A cysteine, set in a loop between a leucine and a proline, is the most distinctive residue of this site on the sulfurtransferase TusA from Rhodobacterales. Every structure and every effect on binding described here was predicted by computation, not measured.

Target sequence: MEPTLTIDARGLLCPLPVLKLQKRIKSLAAGNVLELIADDPAAVIDVPHYCNESGNELVKTEERETSTAYFVRKIA

Starting minibinder, 70 residues: NRRKLFAALFALDDDFEMDEEFAEKMEKRADYIESRLPTLATTTSTTTITKIRTSIRKLKRIIRRYKKGD

Co-folded model of the target and the binder:
């Protein structure tokens, strides 16, 4: 999957990765996918919660060696 | 370590500016994550829970300083 925008949020602690995501996704067009890369353990809870609240879609997650990539599609 | 967290915040945007709305959002999300820690602890290591709790504490301290005008 090729995202429109990639945010590298490694080293950031909750809730900063999702707040970064929230600010940047505002500039994307509907249907665009944003990739958020985070190593904050709380992101596994925070990202799905954000998607449920915002109406944006968590399309998939990819586990990586020291981080996780969350792919969020702009819907709302 | 404050410098590291501070630098990470500025990596968001050059024109990022802490304001009351942003501080409120940060605090609300930190409270949400904190409320979920007991559930997360049933499937997550104590080390990871401690890291999350420490992260939340640091963030709340930053928000508190902002609200006081520091």
């Amino acid at each position: 999957m090729e995202p429109t925008l990639t945010i590298d949020a490694r080293g950031l602690l909750c809730p900063l990765p999702v707040l970064k995501l929230q600010k940047r996704i505002k500039s994307l067009a509907a249907g665009n996918v944003l990739e958020l890369i985070a190593d904050d353990p709380a992101a596994v809870i925070d990202v799905p919660h954000y998607c449920n609240e915002s109406g944006n879609e968590l399309v998939k997650t990819e586990e990586r060696e020291t981080s996780t990539a969350y792919f969020v599609r702009k819907i709302a | 370590n404050r410098r590291k967290l501070f630098a990470a915040l500025f990596a968001l945007d050059d024109d990022f500016e802490m304001d009351e709305e942003f501080a409120e959002k940060m605090e609300k999300r930190a409270d949400y994550i904190e409320s979920r820690l007991p559930t997360l602890a049933t499937t997550t290591s104590t080390t990871t829970i401690t890291k999350i709790r420490t992260s939340i504490r640091k963030l709340k301290r930053i928000i508190r300083r902002y609200k006081k005008g520091d």

The starting binder met the target with its second and third helices. These lay against the target's C14 and P15, the nearby L19, and a mostly helical stretch from P41 to E53. Each round was built on, and compared with, the best design so far, called the reference.

## Round 1: positions 22 and 29

F22→K and R29→Y changed the binder's second helix. F22 had rested on target L19, while R29 had touched target P15 and Y50 and formed salt bridges with D46 and E53. Computed binding went down, and the edits were dropped. The variant could not be placed reliably on the target. Losing a hydrophobic contact, the charge pairing, or both may have been responsible.

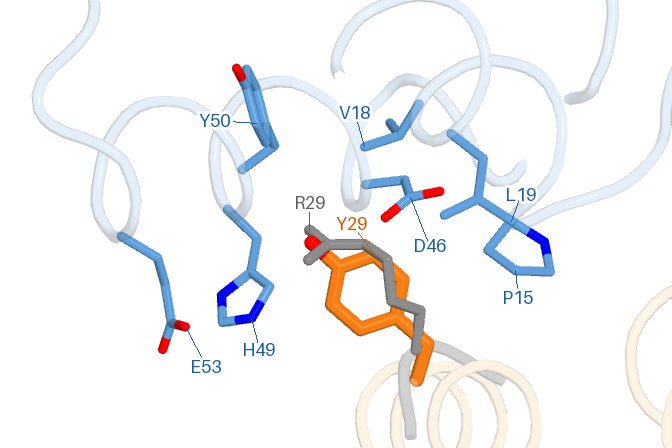
R29→Y is shown with the old side chain in gray, the new one in orange, and target residues including P15, D46, Y50 and E53 in blue. Dashes in these pictures mark polar contacts in a single prediction; only those that persist from model to model count as bonds in the text.

## Round 2: position 32

Y32→L replaced a second-helix tyrosine that lay against target H49. Computed binding went up, making this the reference. Leucine kept the H49 contact, so an aromatic ring seemed unnecessary there. Elsewhere, binder D15 and F16 gained contacts with target K23 and L19 respectively, which may have outweighed binder I33 parting from target C14.

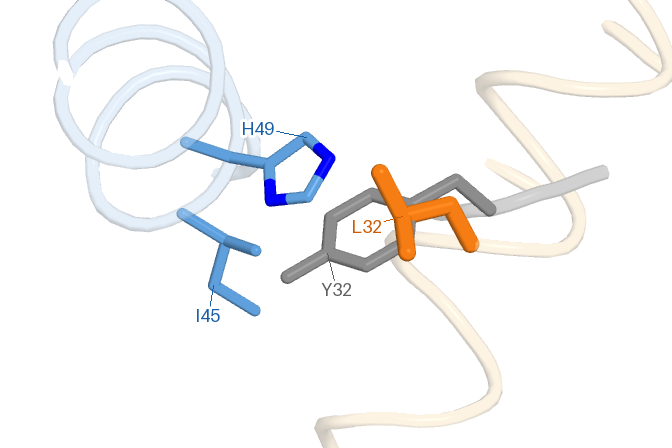
Y32→L is shown beside target I45 and H49.

## Round 3: positions 15, 29, 40 and 59

This round combined D15→W, R29→K, L40→V and L59→H. The binder's loop residue D15 had made a backbone hydrogen bond to target K23, and R29 had paired with target D46 and E53. Binder L40 had touched target I45, and L59, in the third helix, target L13 and P15. Computed binding fell sharply, so the reference stood. No dependable bound arrangement emerged, and the loss could not be assigned to any one edit.

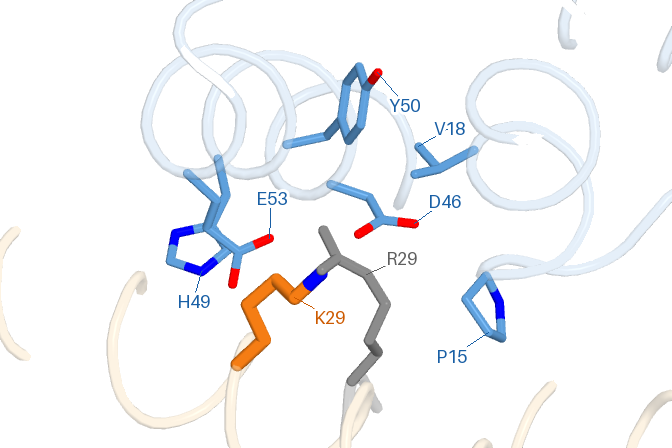
R29→K is shown near target P15, D46 and E53, with the variant laid onto the earlier design's pose.

## Round 4: position 38

P38→D altered a second-helix residue with no lasting contact with the target. Computed binding went up by a large margin, and the edit was kept. The aspartate made no steady contact either, but binder D15 gained salt bridges to target K20 and R24, and binder M26 reached target L16. Proline lacks the backbone hydrogen that helices use for bonding, so its removal may have let the helix settle and brought distant residues into position.

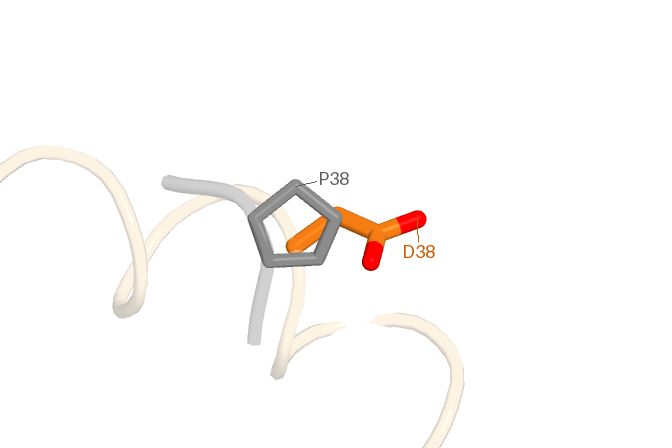
P38→D is shown with no target residue close enough to be drawn.

## Round 5: position 25

K25→E reversed the charge of a second-helix lysine that leaned on target L19. A steep drop in computed binding followed, and lysine stayed. The glutamate only grazed L19. Its shorter chain offers less hydrocarbon to a leucine, and its charge may also have been unwelcome one turn from where binder R29 met the target's acids.

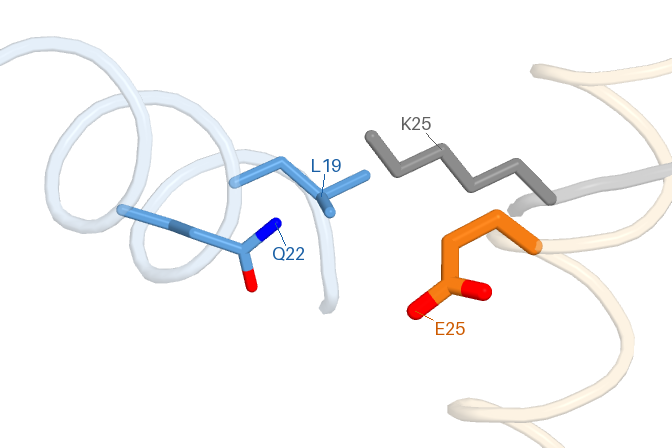
K25→E is shown with target L19 and Q22.

## Round 6: position 29

R29→Y was now made alone. The arginine had lain against target P15, hydrogen-bonded to the backbone of D46, and formed salt bridges with D46 and E53. Computed binding went far down, leaving the reference unchanged. As in round 1, the complex could not be modelled with confidence. Tyrosine can cover a proline but cannot offset acidic side chains, which suggests that arginine's charge and hydrogen bonding helped anchor the binder.

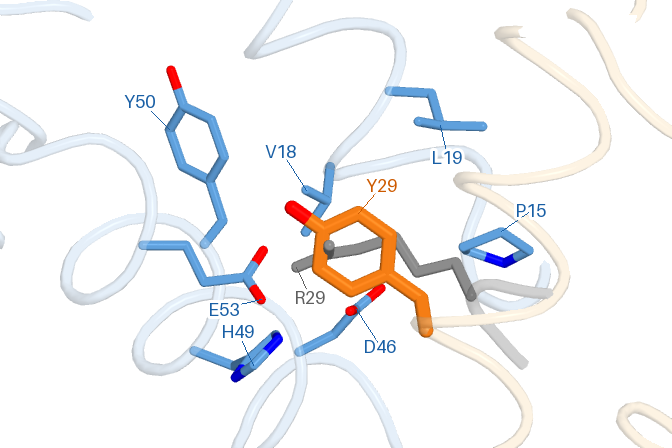
R29→Y is shown among target residues including P15, D46 and E53.

## Round 7: positions 33 and 34

I33→V and E34→L changed neighbours in the second helix. I33 had touched target P15, I45 and D46, whereas E34 had no regular partner on the target. The pair raised computed binding and was carried forward. Valine kept target I45 and D46 and met C14 in place of P15, while binder L34 made no steady contact. The smaller valine may have fitted better, or leucine may have steadied the helix; the round did not separate them.

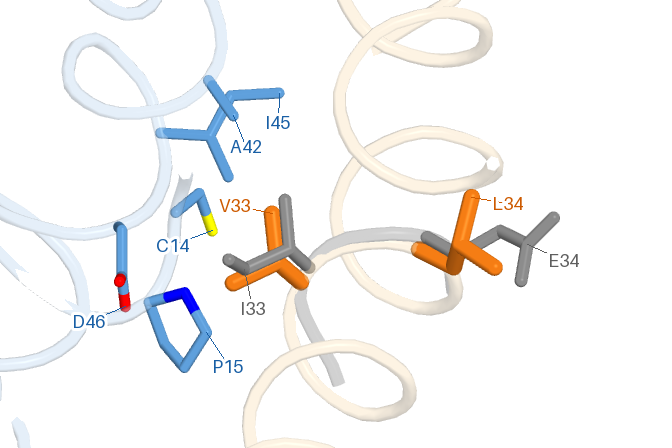
I33→V and E34→L are shown with target C14, P15, A42, I45 and D46.

## Round 8: positions 52 and 59

In the third helix, I52→G removed a side chain seated on target P41, A42 and I45, and L59→Y enlarged one touching target L13 and P15. Computed binding dropped heavily, and neither edit was kept. The variant had no trustworthy placement. Glycine could have left a gap and loosened the helix, while tyrosine could have crowded the target's cysteine loop.

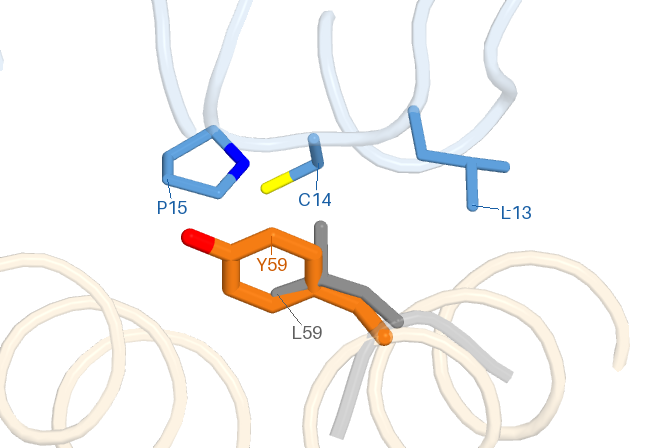
L59→Y is shown by target L13, C14 and P15, with the variant laid onto the earlier design's pose.

## Round 9: position 59

L59→V shortened the binder leucine that spanned target L13 and P15. Computed binding stayed about level, and the reference retained leucine. Valine held on to L13 but no longer reached P15, so that particular contact appeared to contribute little.

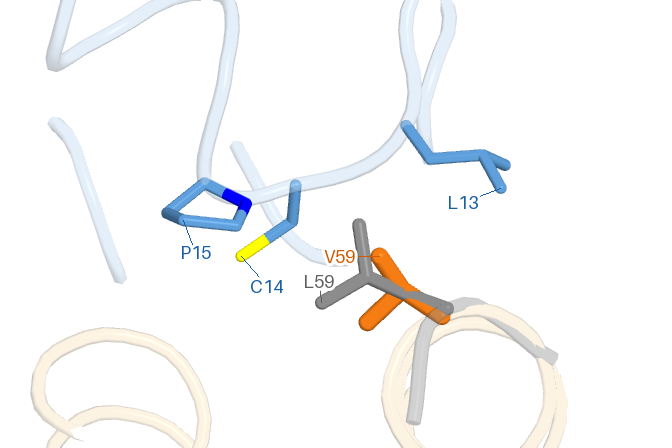
L59→V is shown against target L13, C14 and P15.

## Round 10: position 55

S55→N replaced a third-helix serine that hydrogen-bonded to target D40 and touched P41. This sent computed binding far down, and serine remained. Asparagine lost both partners and met target L13 instead. Binder V33 came away from target I45 and binder L59 from target L13, although binder F16 gained target K23. The longer side chain probably could not make the same bond in the available space.

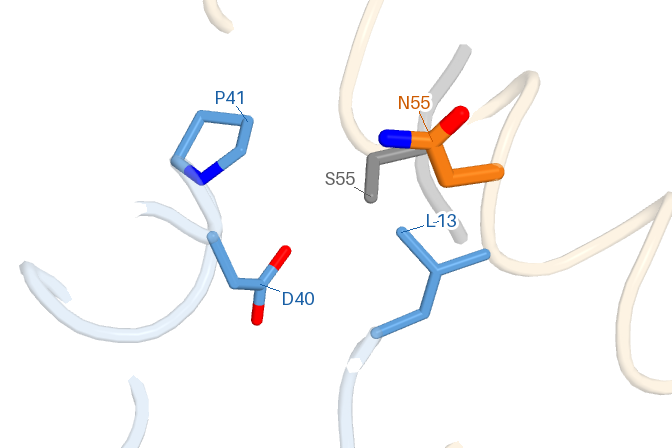
S55→N is shown with target L13, D40 and P41.

## Round 11: positions 26, 55, 59 and 62

M26→Y in the second helix came with S55→N, L59→E and I62→E in the third. M26 had covered target P15 and L16, and S55 had bonded to target D40. L59 had touched target L13 and P15, with I62 just brushing L13. Computed binding was much lower, and the set was discarded. No reliable complex was predicted. S55→N had already been costly alone, and new acids beside a hydrophobic loop may have added to the damage.

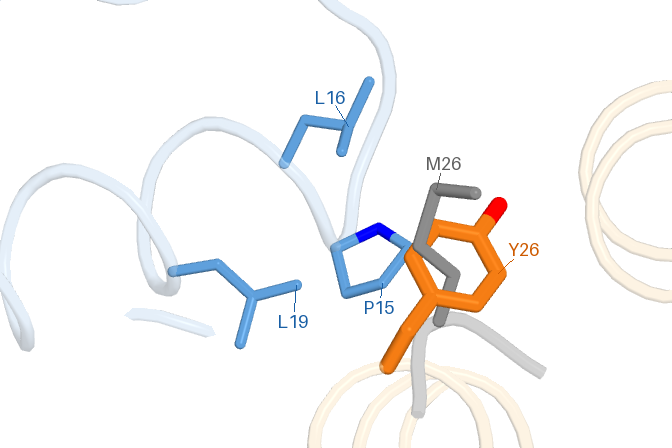
M26→Y is shown beside target P15, L16 and L19.

## Round 12: position 33

V33→M lengthened the binder side chain lying on target C14, I45 and D46. Computed binding went down steeply, so valine stayed. Methionine touched the same residues, but binder D15 traded its salt bridges with target K20 and R24 for one with K23. Binder M26 also left target L16, and binder I52 gained target V44. The extra length plausibly shifted the binder on the site.

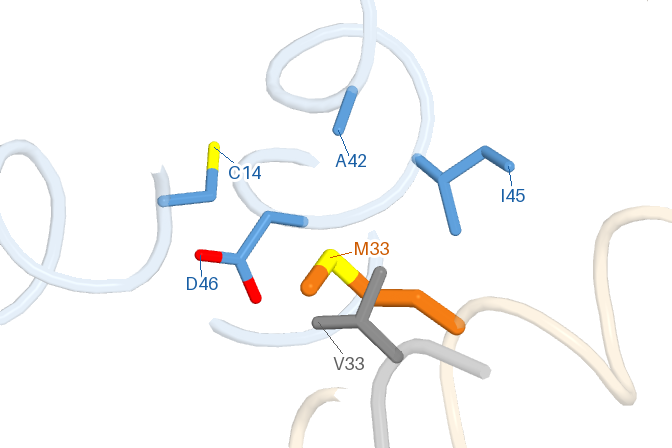
V33→M is shown with target C14, A42, I45 and D46.

## Round 13: positions 10, 11, 36 and 49

The edits were F10→L, A11→G, R36→L and I49→V. F10, in the first helix, had rested on target L16, and the loop residue A11 had skimmed target L12. R36, in the second helix, had touched and hydrogen-bonded to target H49; I49, in the third, had no steady contact. Computed binding rose, and all four entered the reference.

Binder L36 gave up the hydrogen bond but lay across target I45 and H49. Binder L10 and G11 made only glancing contact, and V49 none that lasted. Better hydrophobic cover of target I45 is a reasonable explanation, though no edit was tested alone.

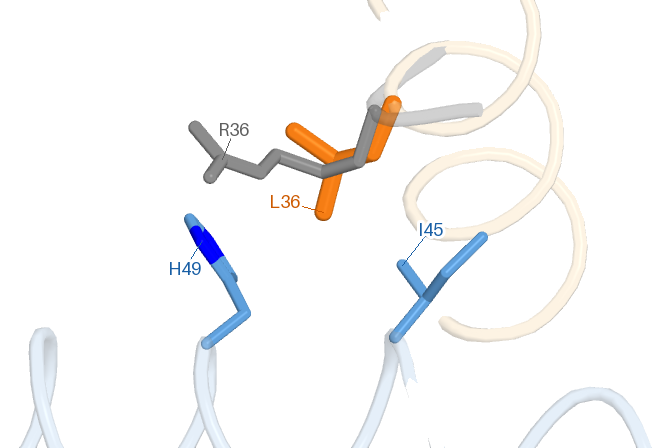
R36→L is shown next to target I45 and H49.

## Round 14: position 52

I52→Y put an aromatic ring where the binder's isoleucine met target P41, A42 and I45. The result was a large fall in computed binding, and the edit was dropped. Tyrosine kept those partners and added target V44, while binder L59 gained target L16. However, binder D15, M26 and V33 lost their packing against target K23, P15 and C14 respectively. The ring may have acted as a wedge, gaining local contact at the expense of the wider fit.

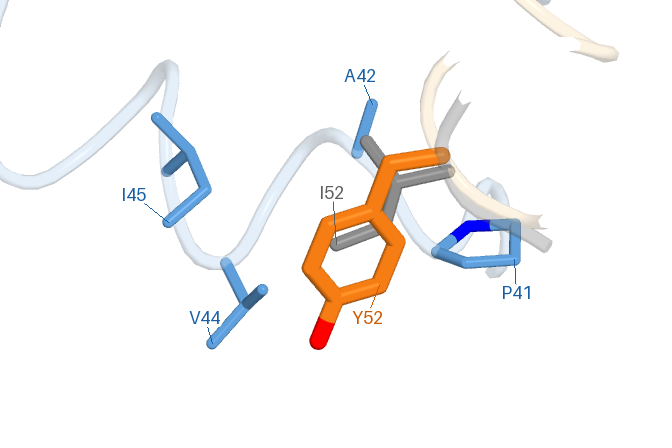
I52→Y is shown against target P41, A42, V44 and I45.

## Round 15: positions 11, 12, 40 and 55

G11→Y and L12→M in the binder's loop accompanied L40→E and S55→M in its helices. Binder G11 had grazed target L12, binder L12 had rested on target L16, and binder L40 had brushed target I45. S55 had engaged target D40 and P41. Computed binding went down a long way, and the reference held.

Binder Y11 made only faint contact, and M12 and E40 had no steady partners. M55 touched target L13 and P41 without the bond to D40. Binder I56 gained target C14, but binder V33 and I52 both lost target I45, and R29 lost target V18. The echo of round 10 suggests a role for position 55, without clearing the other edits.

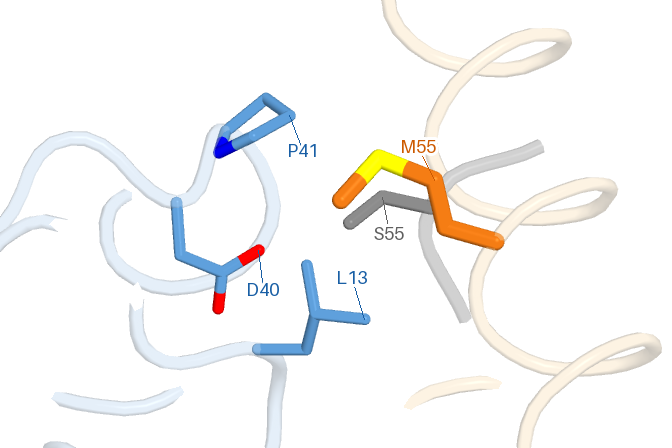
S55→M is shown near target L13, D40 and P41.

## Round 16: position 33

V33→M was repeated on the newer reference, where valine still touched target C14, I45 and D46. Once more computed binding fell sharply, and valine was retained. This time methionine lost I45. Binder D15 lost its salt bridge to target R24 and binder R29 its contact with target V18, while binder I52 again reached target V44. Similar disturbances in two backgrounds strengthened the inference that methionine was too long here.

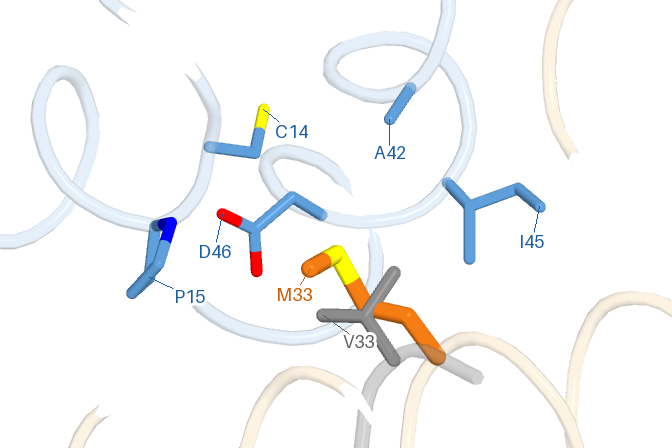
V33→M is shown among target C14, P15, A42, I45 and D46.

## Round 17: positions 16 and 59

F16→M changed a binder loop residue lying on target L19 and K20, and L59→V shortened the one on target L13 and P15. Together they lowered computed binding and were set aside. Methionine kept both partners, and valine kept only L13. Binder L10 and K25 gained target L16 and L19 respectively, while binder D15 and V33 lost packing against target K23 and C14. Since L59→V had been about neutral, losing the ring was the likelier cause, although that comparison involved an earlier reference.

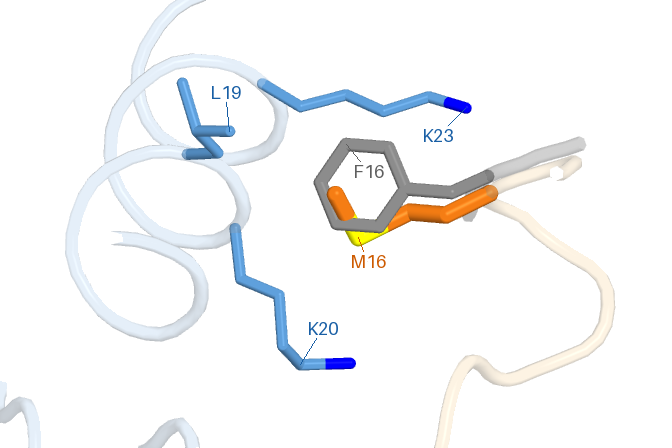
F16→M is shown with target L19, K20 and K23.

## Round 18: position 62

I62→L altered a third-helix residue that only just reached target L13. Computed binding was essentially unchanged, and isoleucine stayed. Leucine's contact was equally faint, though binder L10 gained target L16. A position at the rim probably had little reason to favor either isomer.

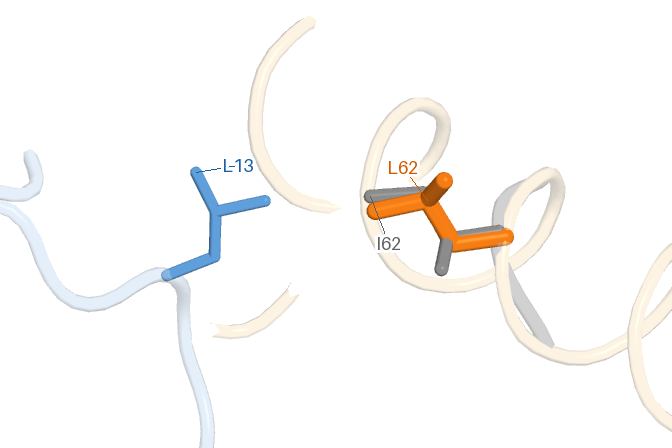
I62→L is shown beside target L13.

## Round 19: position 52

I52→T placed a smaller, polar side chain at the binder position covering target P41, A42 and I45. Computed binding went far down, and the edit was not kept. Threonine reached only A42, and binder D15 no longer lay against target K23. Taken with the tyrosine and glycine variants, this suggested a patch suited to a medium-sized hydrophobic residue.

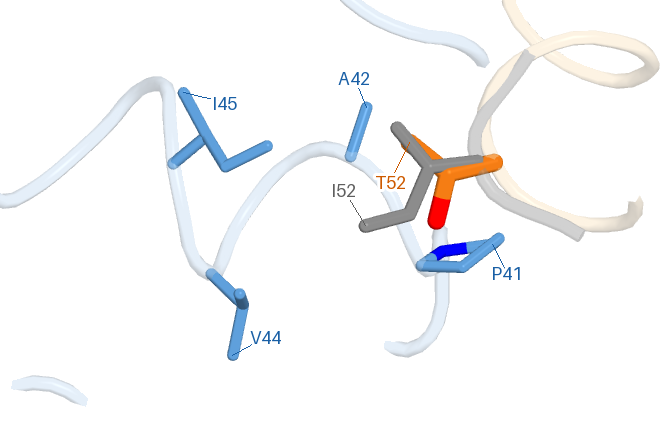
I52→T is shown with target P41, A42, V44 and I45.

## The resulting design

The best design overall was the reference from round 13, with a confidently predicted interface and computed binding far above the start. It carried F10→L, A11→G, Y32→L, I33→V, E34→L, R36→L, P38→D and I49→V.

Final sequence: NRRKLFAALLGLDDDFEMDEEFAEKMEKRADLVLSLLDTLATTTSTTTVTKIRTSIRKLKRIIRRYKKGD

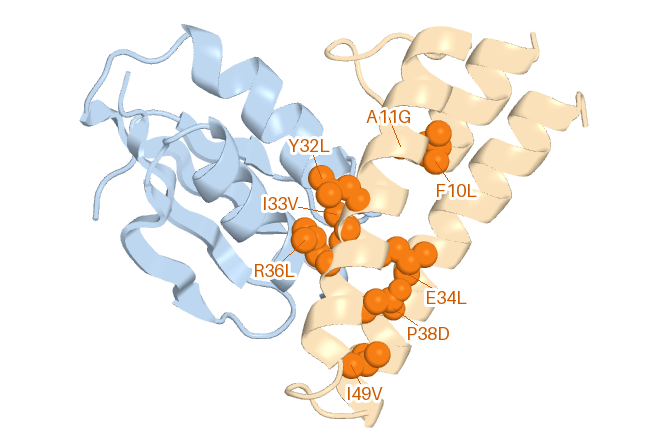
The whole final complex is shown with the target in pale blue, the binder in pale orange, and side chains that differ from the start as orange spheres.

## What the predictions favor

The predictions favor a close hydrophobic fit held in place by polar anchors. On the binder, these anchors are arginine at 29, facing target D46 and E53, and a small serine at 55, bonded to target D40. Binder D13 and D15 also complement the target's basic K20, with D15 reaching R24, although neither was edited alone.

Around target P41, A42, I45 and H49, the preferred binder side chains are aliphatic and moderate in size: isoleucine at 52, valine at 33, and leucine at 32 and 36. The target's P15, L16 and L19 are covered between them by binder F16, F22 and M26, and lysine is preferred to glutamate at binder 25. Near target L13 there is some latitude, with leucine or valine tolerated at binder 59 and isoleucine or leucine at 62.

The binder residues to avoid, on these predictions, are tyrosine at 29, methionine at 33, a bulky or small polar residue at 52, and longer replacements for serine at 55. Proline at 38 belongs with them: it had no steady contact with the target, yet replacing it with aspartate gave the largest single rise in computed binding.